Client: What chemical problem does this site on a bacterial AP2 domain protein pose for a nanobody?

Consultant: It mixes aromatic and aliphatic side chains with acidic and basic ones, across helices, strands and loops. A binder has to cover nonpolar surface without burying charges that lack partners. All structures and outcomes here are computed, so rankings reflect predictions rather than measured affinities.

Client: The target sequence is: MGNEGGIKMTKKALERKLNELSIDKRAYDLNGGLPNETYCIEESNGKWYTYYSERGKRTSFNSFETEEEACQYFLDWLKYIFHI

The starting nanobody is: EVQLVESGGGVVQPGGSLRLSCAASGFTLRYLAMYWYRQAAGIERELIASITGGGRTAYVDSVKGRFTISRDNSENTMYLQMNSLRAEDTGLYYCARSVAFLGRGVIVTADDMDYWGQGTLVTVSS

Backbone model:
């Protein structure tokens, strides 16, 4: 089962897709951290994480072994929240 | 502190209208999915309407065409306009928020809401 001729979902590809979908850049942070009221994706020590950051805390936390998995999950998550 | 407060409930005759409000404090609505649920006596809470951070709305069939969900980000408030009310619309109405995502095509449930209001009572009676 292969990728349907698509581009591997890297963080760069993710950023382009979020821009194409016109999702407000203030709603997400692709460099992680603890920005307030922000959907985040973060890489640390070869693992990838997604979470919602609010009031100094991470919620809806998930971890992934690869960039591709995390970025695809993050894209799907934001498409769901913004209903695209 | 995150808080949701519903208001606007009351007693109304069948065919009447009510407008419910859900005021948010401790967070901004702008980038969140928000939900209205209702609970009739002796029954589980049921989802009735949702609105995405992008403003797209969805409704269960029993309220389509009669209820309208909306949001005003400048007032940090979500609304539910209820028209053509019926006796079966009687119940406690809750607003809720969620950032949860369960996968493509999977609908979030009441257990996935991270904050709830206390509810506002709507009674439709003759």
């Amino acid at each position: 089962m292969g990728n349907e001729g698509g581009i591997k979902m890297t963080k760069k590809a993710l950023e382009r897709k979020l821009n194409e979908l016109s999702i407000d850049k203030r709603a997400y942070d692709l460099n992680g951290g603890l920005p307030n009221e922000t959907y985040c994706i973060e890489e640390s020590n070869g693992k990838w994480y997604t979470y919602y950051s609010e009031r100094g805390k991470r919620t809806s936390f998930n971890s992934f072994e690869t960039e591709e998995e995390a970025c695809q999950y993050f894209l799907d998550w934001l498409k769901y929240i913004f209903h695209i | 502190e995150v808080q949701l407060v519903e208001s606007g409930g009351g007693v109304v005759q069948p065919g009447g209208s009510l407008r419910l409000s859900c005021a948010a404090s401790g967070f901004t609505l702008r980038y969140l999915a928000m939900y209205w649920y209702r609970q009739a006596a002796g029954i589980e809470r049921e989802l009735i309407a949702s609105i995405t951070g992008g403003g797209r709305t969805a409704y269960v069939d029993s309220v389509k065409g009669r209820f309208t969900i909306s949001r005003d980000n400048s007032e940090n408030t979500m609304y539910l306009q209820m028209n053509s009310l019926r006796a079966e619309d009687t119940g406690l109405y809750y607003c809720a928020r969620s950032v949860a995502f369960l996968g493509r095509g999977v609908i979030v449930t009441a257990d996935d809401m991270d904050y709830w209001g206390q509810g506002t009572l709507v009674t439709v009676s003759s």

How do they meet?

Consultant: Numbering runs sequentially along each chain, without an antibody scheme. In the binder's CDR1, T28 hydrogen-bonds to target E37, and Y31 lies against target D24, A27 and F82. CDR2 meets target I81 and H83, while CDR3 reaches target Y39, Y52, E54 and the helix bearing W77. Each trial makes substitutions in the parent, the best binder so far.

Client: What happens with Y31V and V99K?

Consultant: The variant ranks far worse, and the parent stays. Binder Y31 hydrogen-bonds to target D24 and covers A27 and F82, while binder V99 rests on target Y39 and Y52. No reliable pose emerges for the variant. Losing a ring and putting a charge against aromatic surface are both plausible costs.

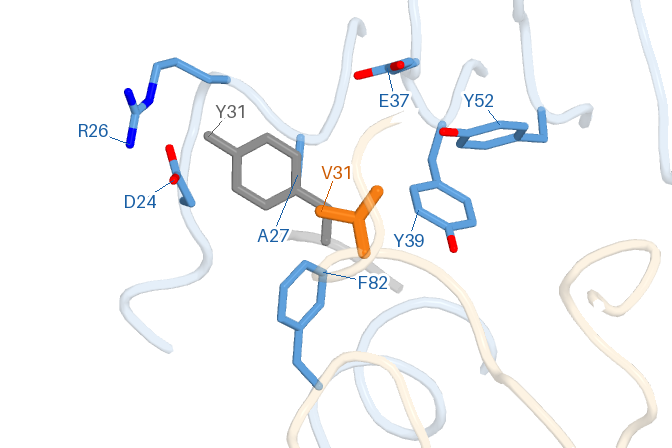
Y31V is shown near target D24, A27 and F82, with the old side chain gray, the new one orange and target residues blue. In every panel, a dashed line is a polar contact in that particular model; the text counts only contacts that most of the models share.

Client: And Y31E with V99H?

Consultant: Predicted affinity decreases sharply, so neither is kept. The new contacts are uncertain because the binder cannot be placed with confidence. Glutamate might be repelled by target D24, the tyrosine's hydrogen-bond partner, and histidine may be too bulky or polar for valine's place against target Y39 and Y52.

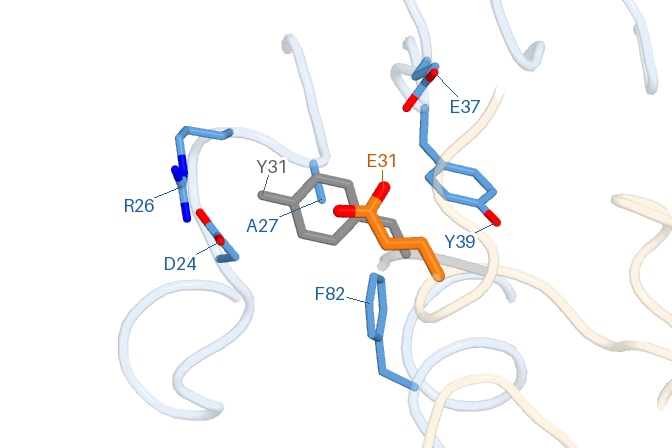
Y31E is shown with target D24, R26, A27 and F82.

Client: How do R97K, A100V and F101Y fare?

Consultant: They rank far lower and are dropped. In the parent, R97 forms a salt bridge with target E54, A100 grazes the surface, and F101 lies across target Y73, D76, W77 and Y80. The variant has no dependable pose. Changes in reach, bulk or polarity could each matter, however conservative the substitutions look.

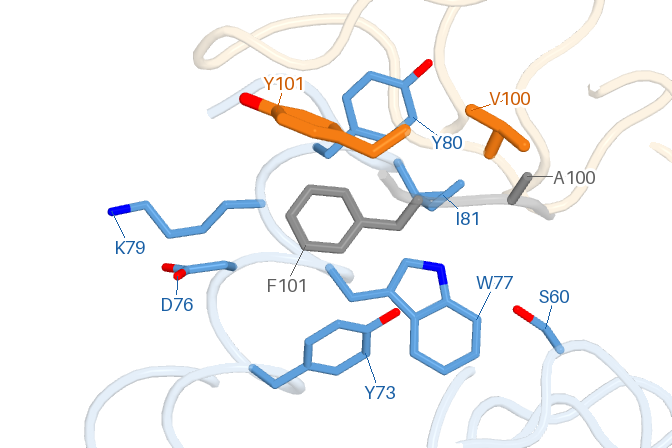
F101Y and A100V are laid onto the parent's pose near target Y73, W77 and Y80.

Client: What about T52D with R97Y?

Consultant: This trial ranks far worse, leaving the parent in place. Binder T52 contacts target I81 and H83, and an aspartate might pay for shedding water beside isoleucine. Tyrosine cannot reproduce arginine's salt bridge to target E54. Both explanations are inferences, since the variant's placement is unresolved.

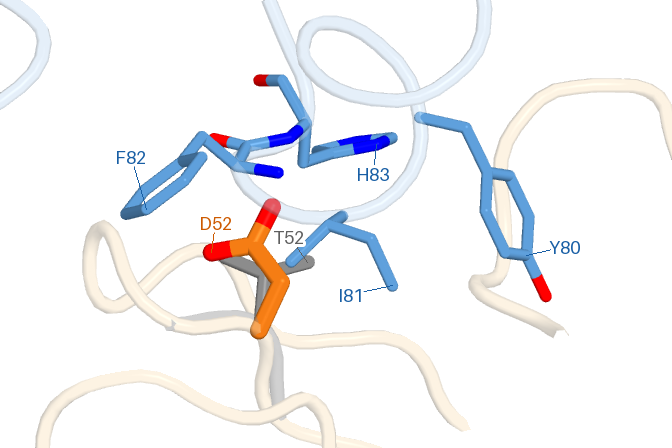
T52D is overlaid on the parent's pose beside target I81 and H83.

Client: What comes of A33I, G54N and A58K?

Consultant: Predicted affinity increases, and this becomes the parent. Binder A33 only brushes target I81, whereas I33 sits against both Y80 and I81. Binder N54 makes fuller contact with target F82, and binder K58 just reaches target H83. Elsewhere, binder L102 gains target Y80, though binder L32 leaves target Y52 and binder F101 loses its backbone hydrogen bond to target Y73. Better coverage of the nonpolar helix may explain the gain, but no substitution is isolated.

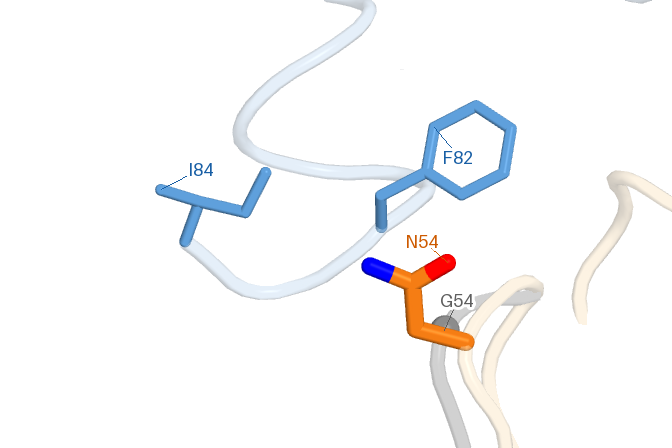
G54N is shown beside target F82 and I84.

Client: How does the new parent respond to R30N and V99L?

Consultant: With a large decrease in predicted affinity, so both are discarded. Binder N30 removes a positive charge near target R26, which would ordinarily seem helpful. Binder L99 keeps target Y52 but loses Y39, and its backbone hydrogen bond moves from target W77 to S60. The longer side chain may shift CDR3, though a cost from R30N cannot be excluded.

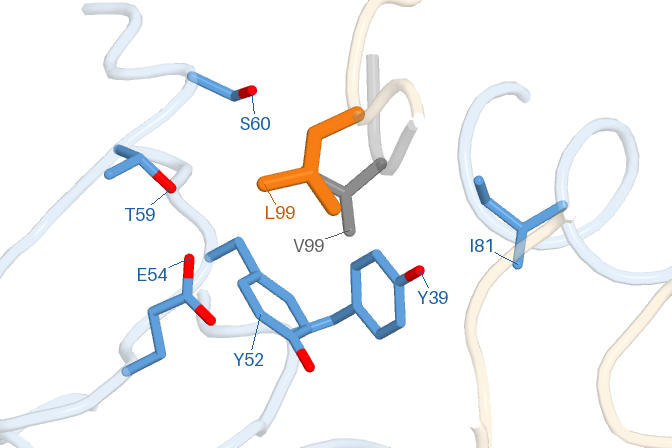
V99L is shown among target Y39, Y52 and S60.

Client: What do T28K, Y31V and I33K do?

Consultant: The design ranks far below the parent and is set aside, with no trustworthy pose. It gives up the threonine hydroxyl that bonds to target E37, the ring against target A27 and F82, and the isoleucine against target Y80 and I81. Lysine at that last spot could also bury an unpaired charge.

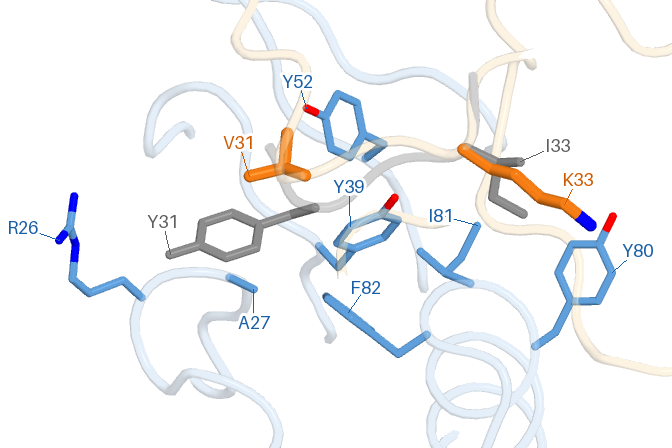
Y31V and I33K are laid onto the parent's pose near target A27, Y80, I81 and F82.

Client: And Y31F together with G53A?

Consultant: That pair ranks better and is carried forward. Binder F31 loses the hydrogen bond to target D24, but retains the ring's contacts, adds target R26 and keeps the backbone bond to target Y39. Binder A53 preserves its backbone bond to target I81 while adding contact with I81 and F82. Binder L32 also regains target Y52, and binder Y115 hydrogen-bonds to target R55. The hydroxyl appears dispensable and the methyl may fill a gap, though their contributions cannot be separated.

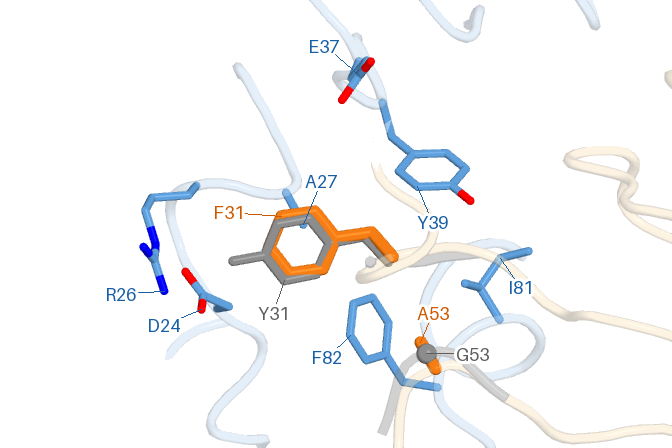
Y31F and G53A are shown with target D24, R26, I81 and F82.

Client: Where do F101V, L102D and Y115W land?

Consultant: Far lower in the ranking, so the parent holds. Its F101 and L102 share target Y80, and its Y115 bonds to target R55. The variant cannot be positioned reliably. A smaller residue at 101 and a carboxylate at 102 probably cover the helix poorly, and tryptophan lacks tyrosine's hydroxyl.

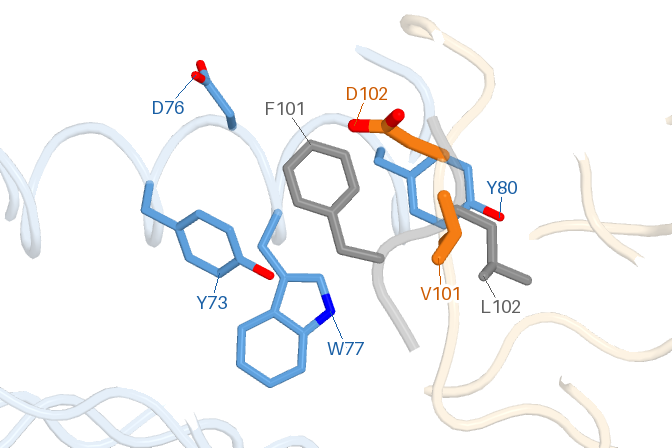
F101V and L102D are overlaid on the parent's pose beside target Y73, D76, W77 and Y80.

Client: What about L32W, L102Y and G103E?

Consultant: Predicted affinity decreases greatly, and none is retained. The parent's leucines touch target Y52 and Y80 respectively, while its G103 skims Y80. Every replacement is larger, so crowding is possible, but without a credible pose the cause stays open.

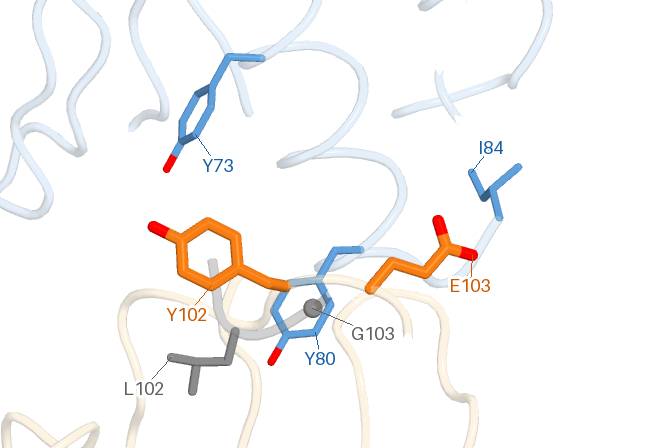
G103E and L102Y are laid onto the parent's pose near target Y73, Y80 and I84.

Client: How does a trial of A53G, F101S and L102V turn out?

Consultant: It ranks far worse and is dropped. Binder G53 has no steady contact, where alanine meets target I81 and F82. Binder S101 hydrogen-bonds to target N62 and Y73 but abandons D76, W77 and Y80, while binder V102 still reaches target Y80. New hydrogen bonds, here and elsewhere, apparently fail to repay the lost packing.

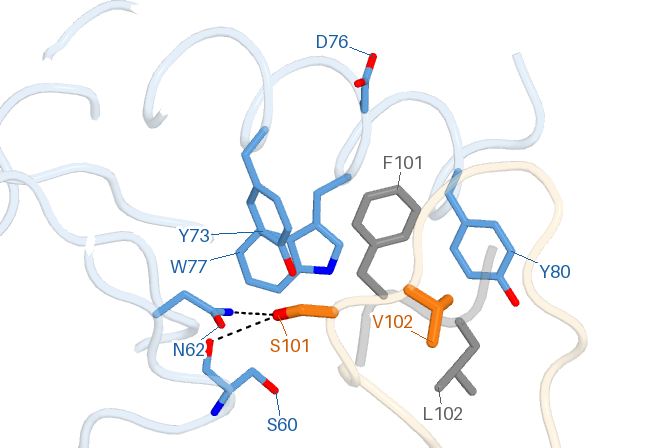
F101S and L102V are shown with target N62, Y73, W77 and Y80.

Client: And A53H with R104K?

Consultant: The variant ranks worse, so the parent remains. Binder H53 touches target F82 but loses the backbone bond to target I81, and neighboring binder N54 slips off F82. Either residue at binder position 104 only grazes target D76. That suggests histidine is too large to let the CDR2 backbone sit close.

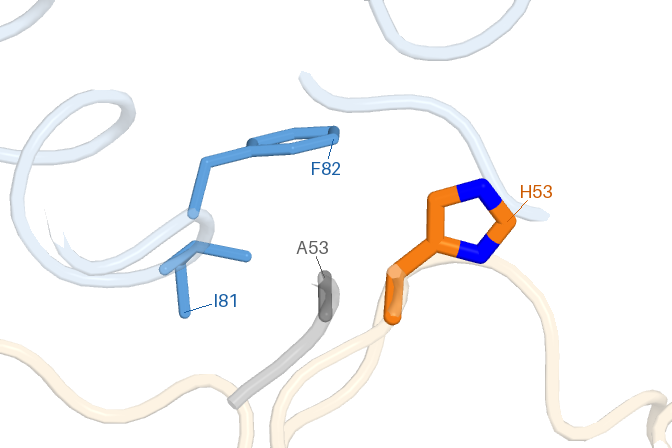
A53H is shown beside target I81 and F82.

Client: What follows from F31L and I33F?

Consultant: A much lower rank, and neither is kept. Binder L31 holds target A27 and F82 but loses D24 and R26, consistent with a ring covering this patch better. Binder F33 meets target Y80 and I81 just as isoleucine does, so its contacts leave any cost there unexplained.

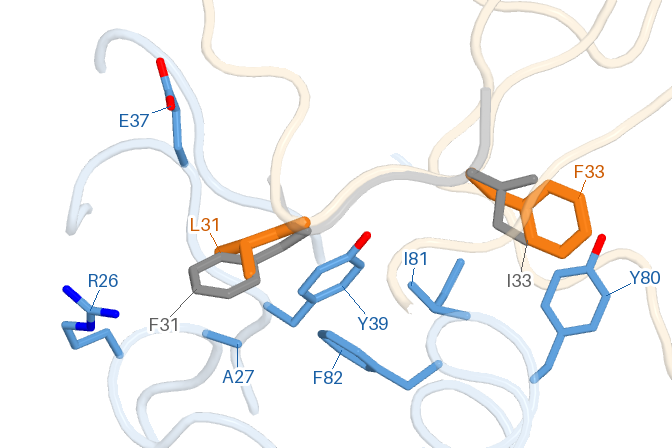
F31L and I33F are shown near target R26, A27, Y80 and I81.

Client: How about R56Q and V99A?

Consultant: Predicted affinity is essentially unchanged, and the parent stays. Binder Q56 lies against target H83, as arginine does. Binder A99 keeps target Y52 and the backbone bond to target W77, and also touches target Y39. A smaller side chain seems tolerable here.

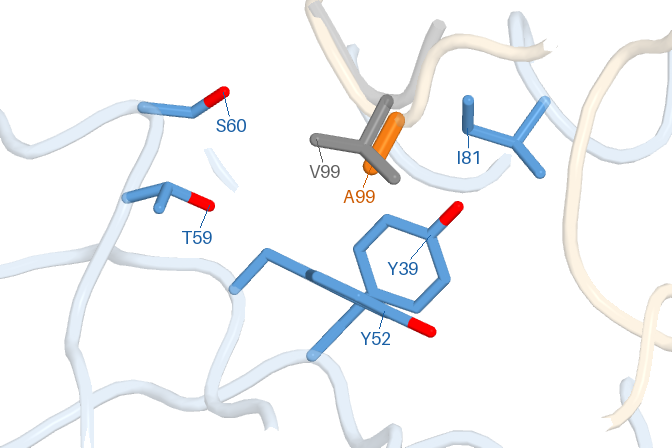
V99A is shown among target Y39, Y52 and I81.

Client: What happens with V99F and F101I?

Consultant: They rank far worse and are discarded. Binder F99 still meets target Y52 but loses the backbone bond to target W77. Binder I101 merely brushes target Y73, where phenylalanine spans the helix face. Excess bulk at 99, the missing ring at 101, or both could be responsible.

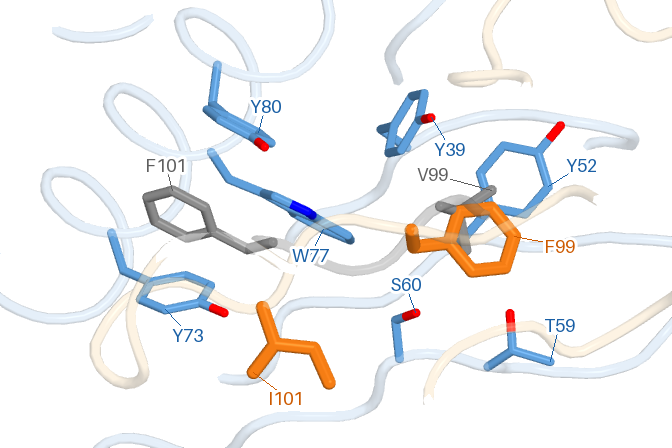
V99F and F101I are shown with target Y52, Y73, W77 and Y80.

Client: And R56V with G103S?

Consultant: This ranks about level with the parent, which is retained. Binder V56 maintains contact with target H83, suggesting that arginine's charge is unnecessary. Binder S103 loses only glycine's faint touch on target Y80, while binder V99 picks up target Y39.

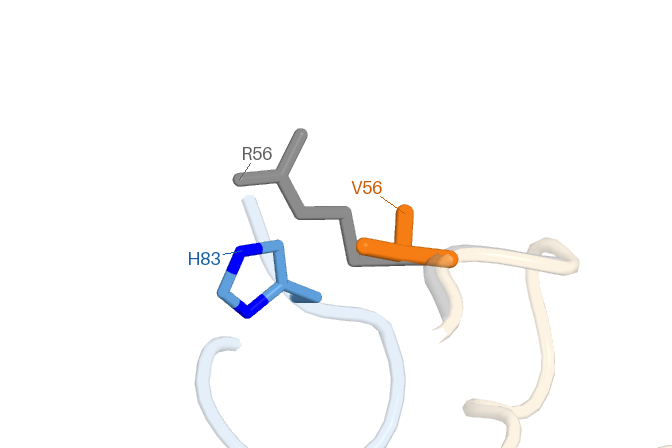
R56V is shown beside target H83.

Client: What does T52F with R56V give?

Consultant: Predicted affinity increases, and both are carried forward. Both binder positions contact target H83 before and after, so the partners alone do not explain the gain. Phenylalanine may offer histidine a broader face than threonine does. The level result for R56V with G103S points toward T52F, though T52F is never tested alone.

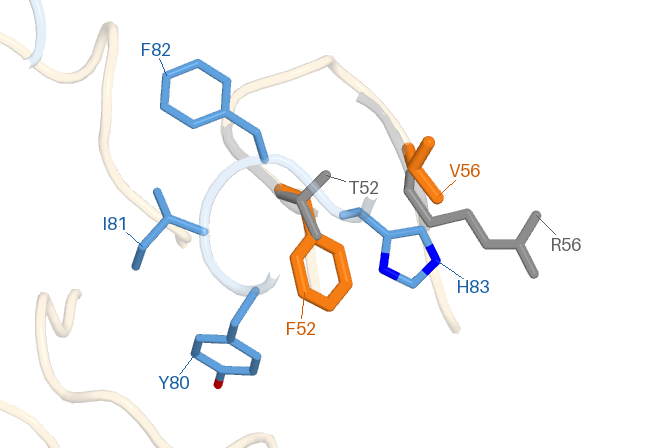
T52F and R56V are shown with target Y80, I81, F82 and H83.

Client: Which design ranks best overall?

Consultant: That one, carrying Y31F, A33I, T52F, G53A, G54N, R56V and A58K. It ranks far better than the start, and its interface is predicted with confidence. Its sequence is: EVQLVESGGGVVQPGGSLRLSCAASGFTLRFLIMYWYRQAAGIERELIASIFANGVTKYVDSVKGRFTISRDNSENTMYLQMNSLRAEDTGLYYCARSVAFLGRGVIVTADDMDYWGQGTLVTVSS

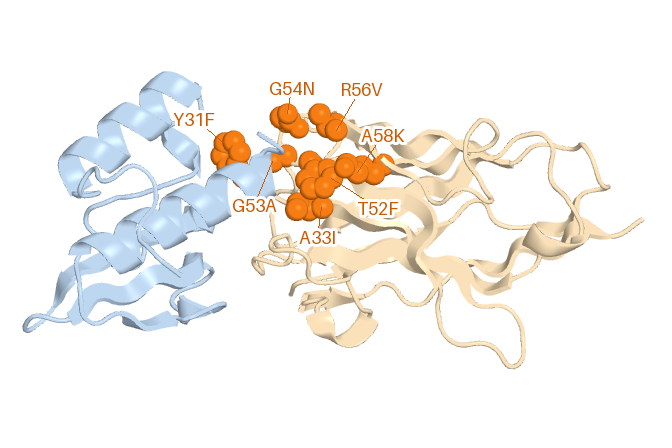
The whole final complex is shown with the target pale blue, the binder pale orange and side chains that differ from the start as orange spheres.

Client: So what does this target want from a binder?

Consultant: The predictions favor closely fitted nonpolar coverage. On the binder, that means phenylalanine at 31 against target A27 and F82, and at 101 across target Y73, W77 and Y80. Isoleucine at 33 and leucine at 102 extend the cover over target Y80. In CDR2 they favor phenylalanine at 52 beside target H83, alanine at 53 with its backbone bond to target I81, and asparagine at 54, which in the best design hydrogen-bonds to the backbone of target F82.

Binder position 99 does best small, as valine or alanine, whereas 56 accepts arginine, glutamine or valine. Every improved design also keeps binder T28 and R97, the polar partners of target E37 and E54.

The predictions disfavor designs that put charges at binder positions 31, 33, 52, 99 or 102, remove the ring at 31 or 101, or add large side chains at 53 or 99. Extra aromatics are no general remedy, since variants with W32, F33, Y101 or Y102 in the binder all rank far lower. Because the substitutions come in groups, each preference is an inference, but together they favor side chains sized to cover the nonpolar surface while leaving the binder's backbone close enough to hydrogen-bond.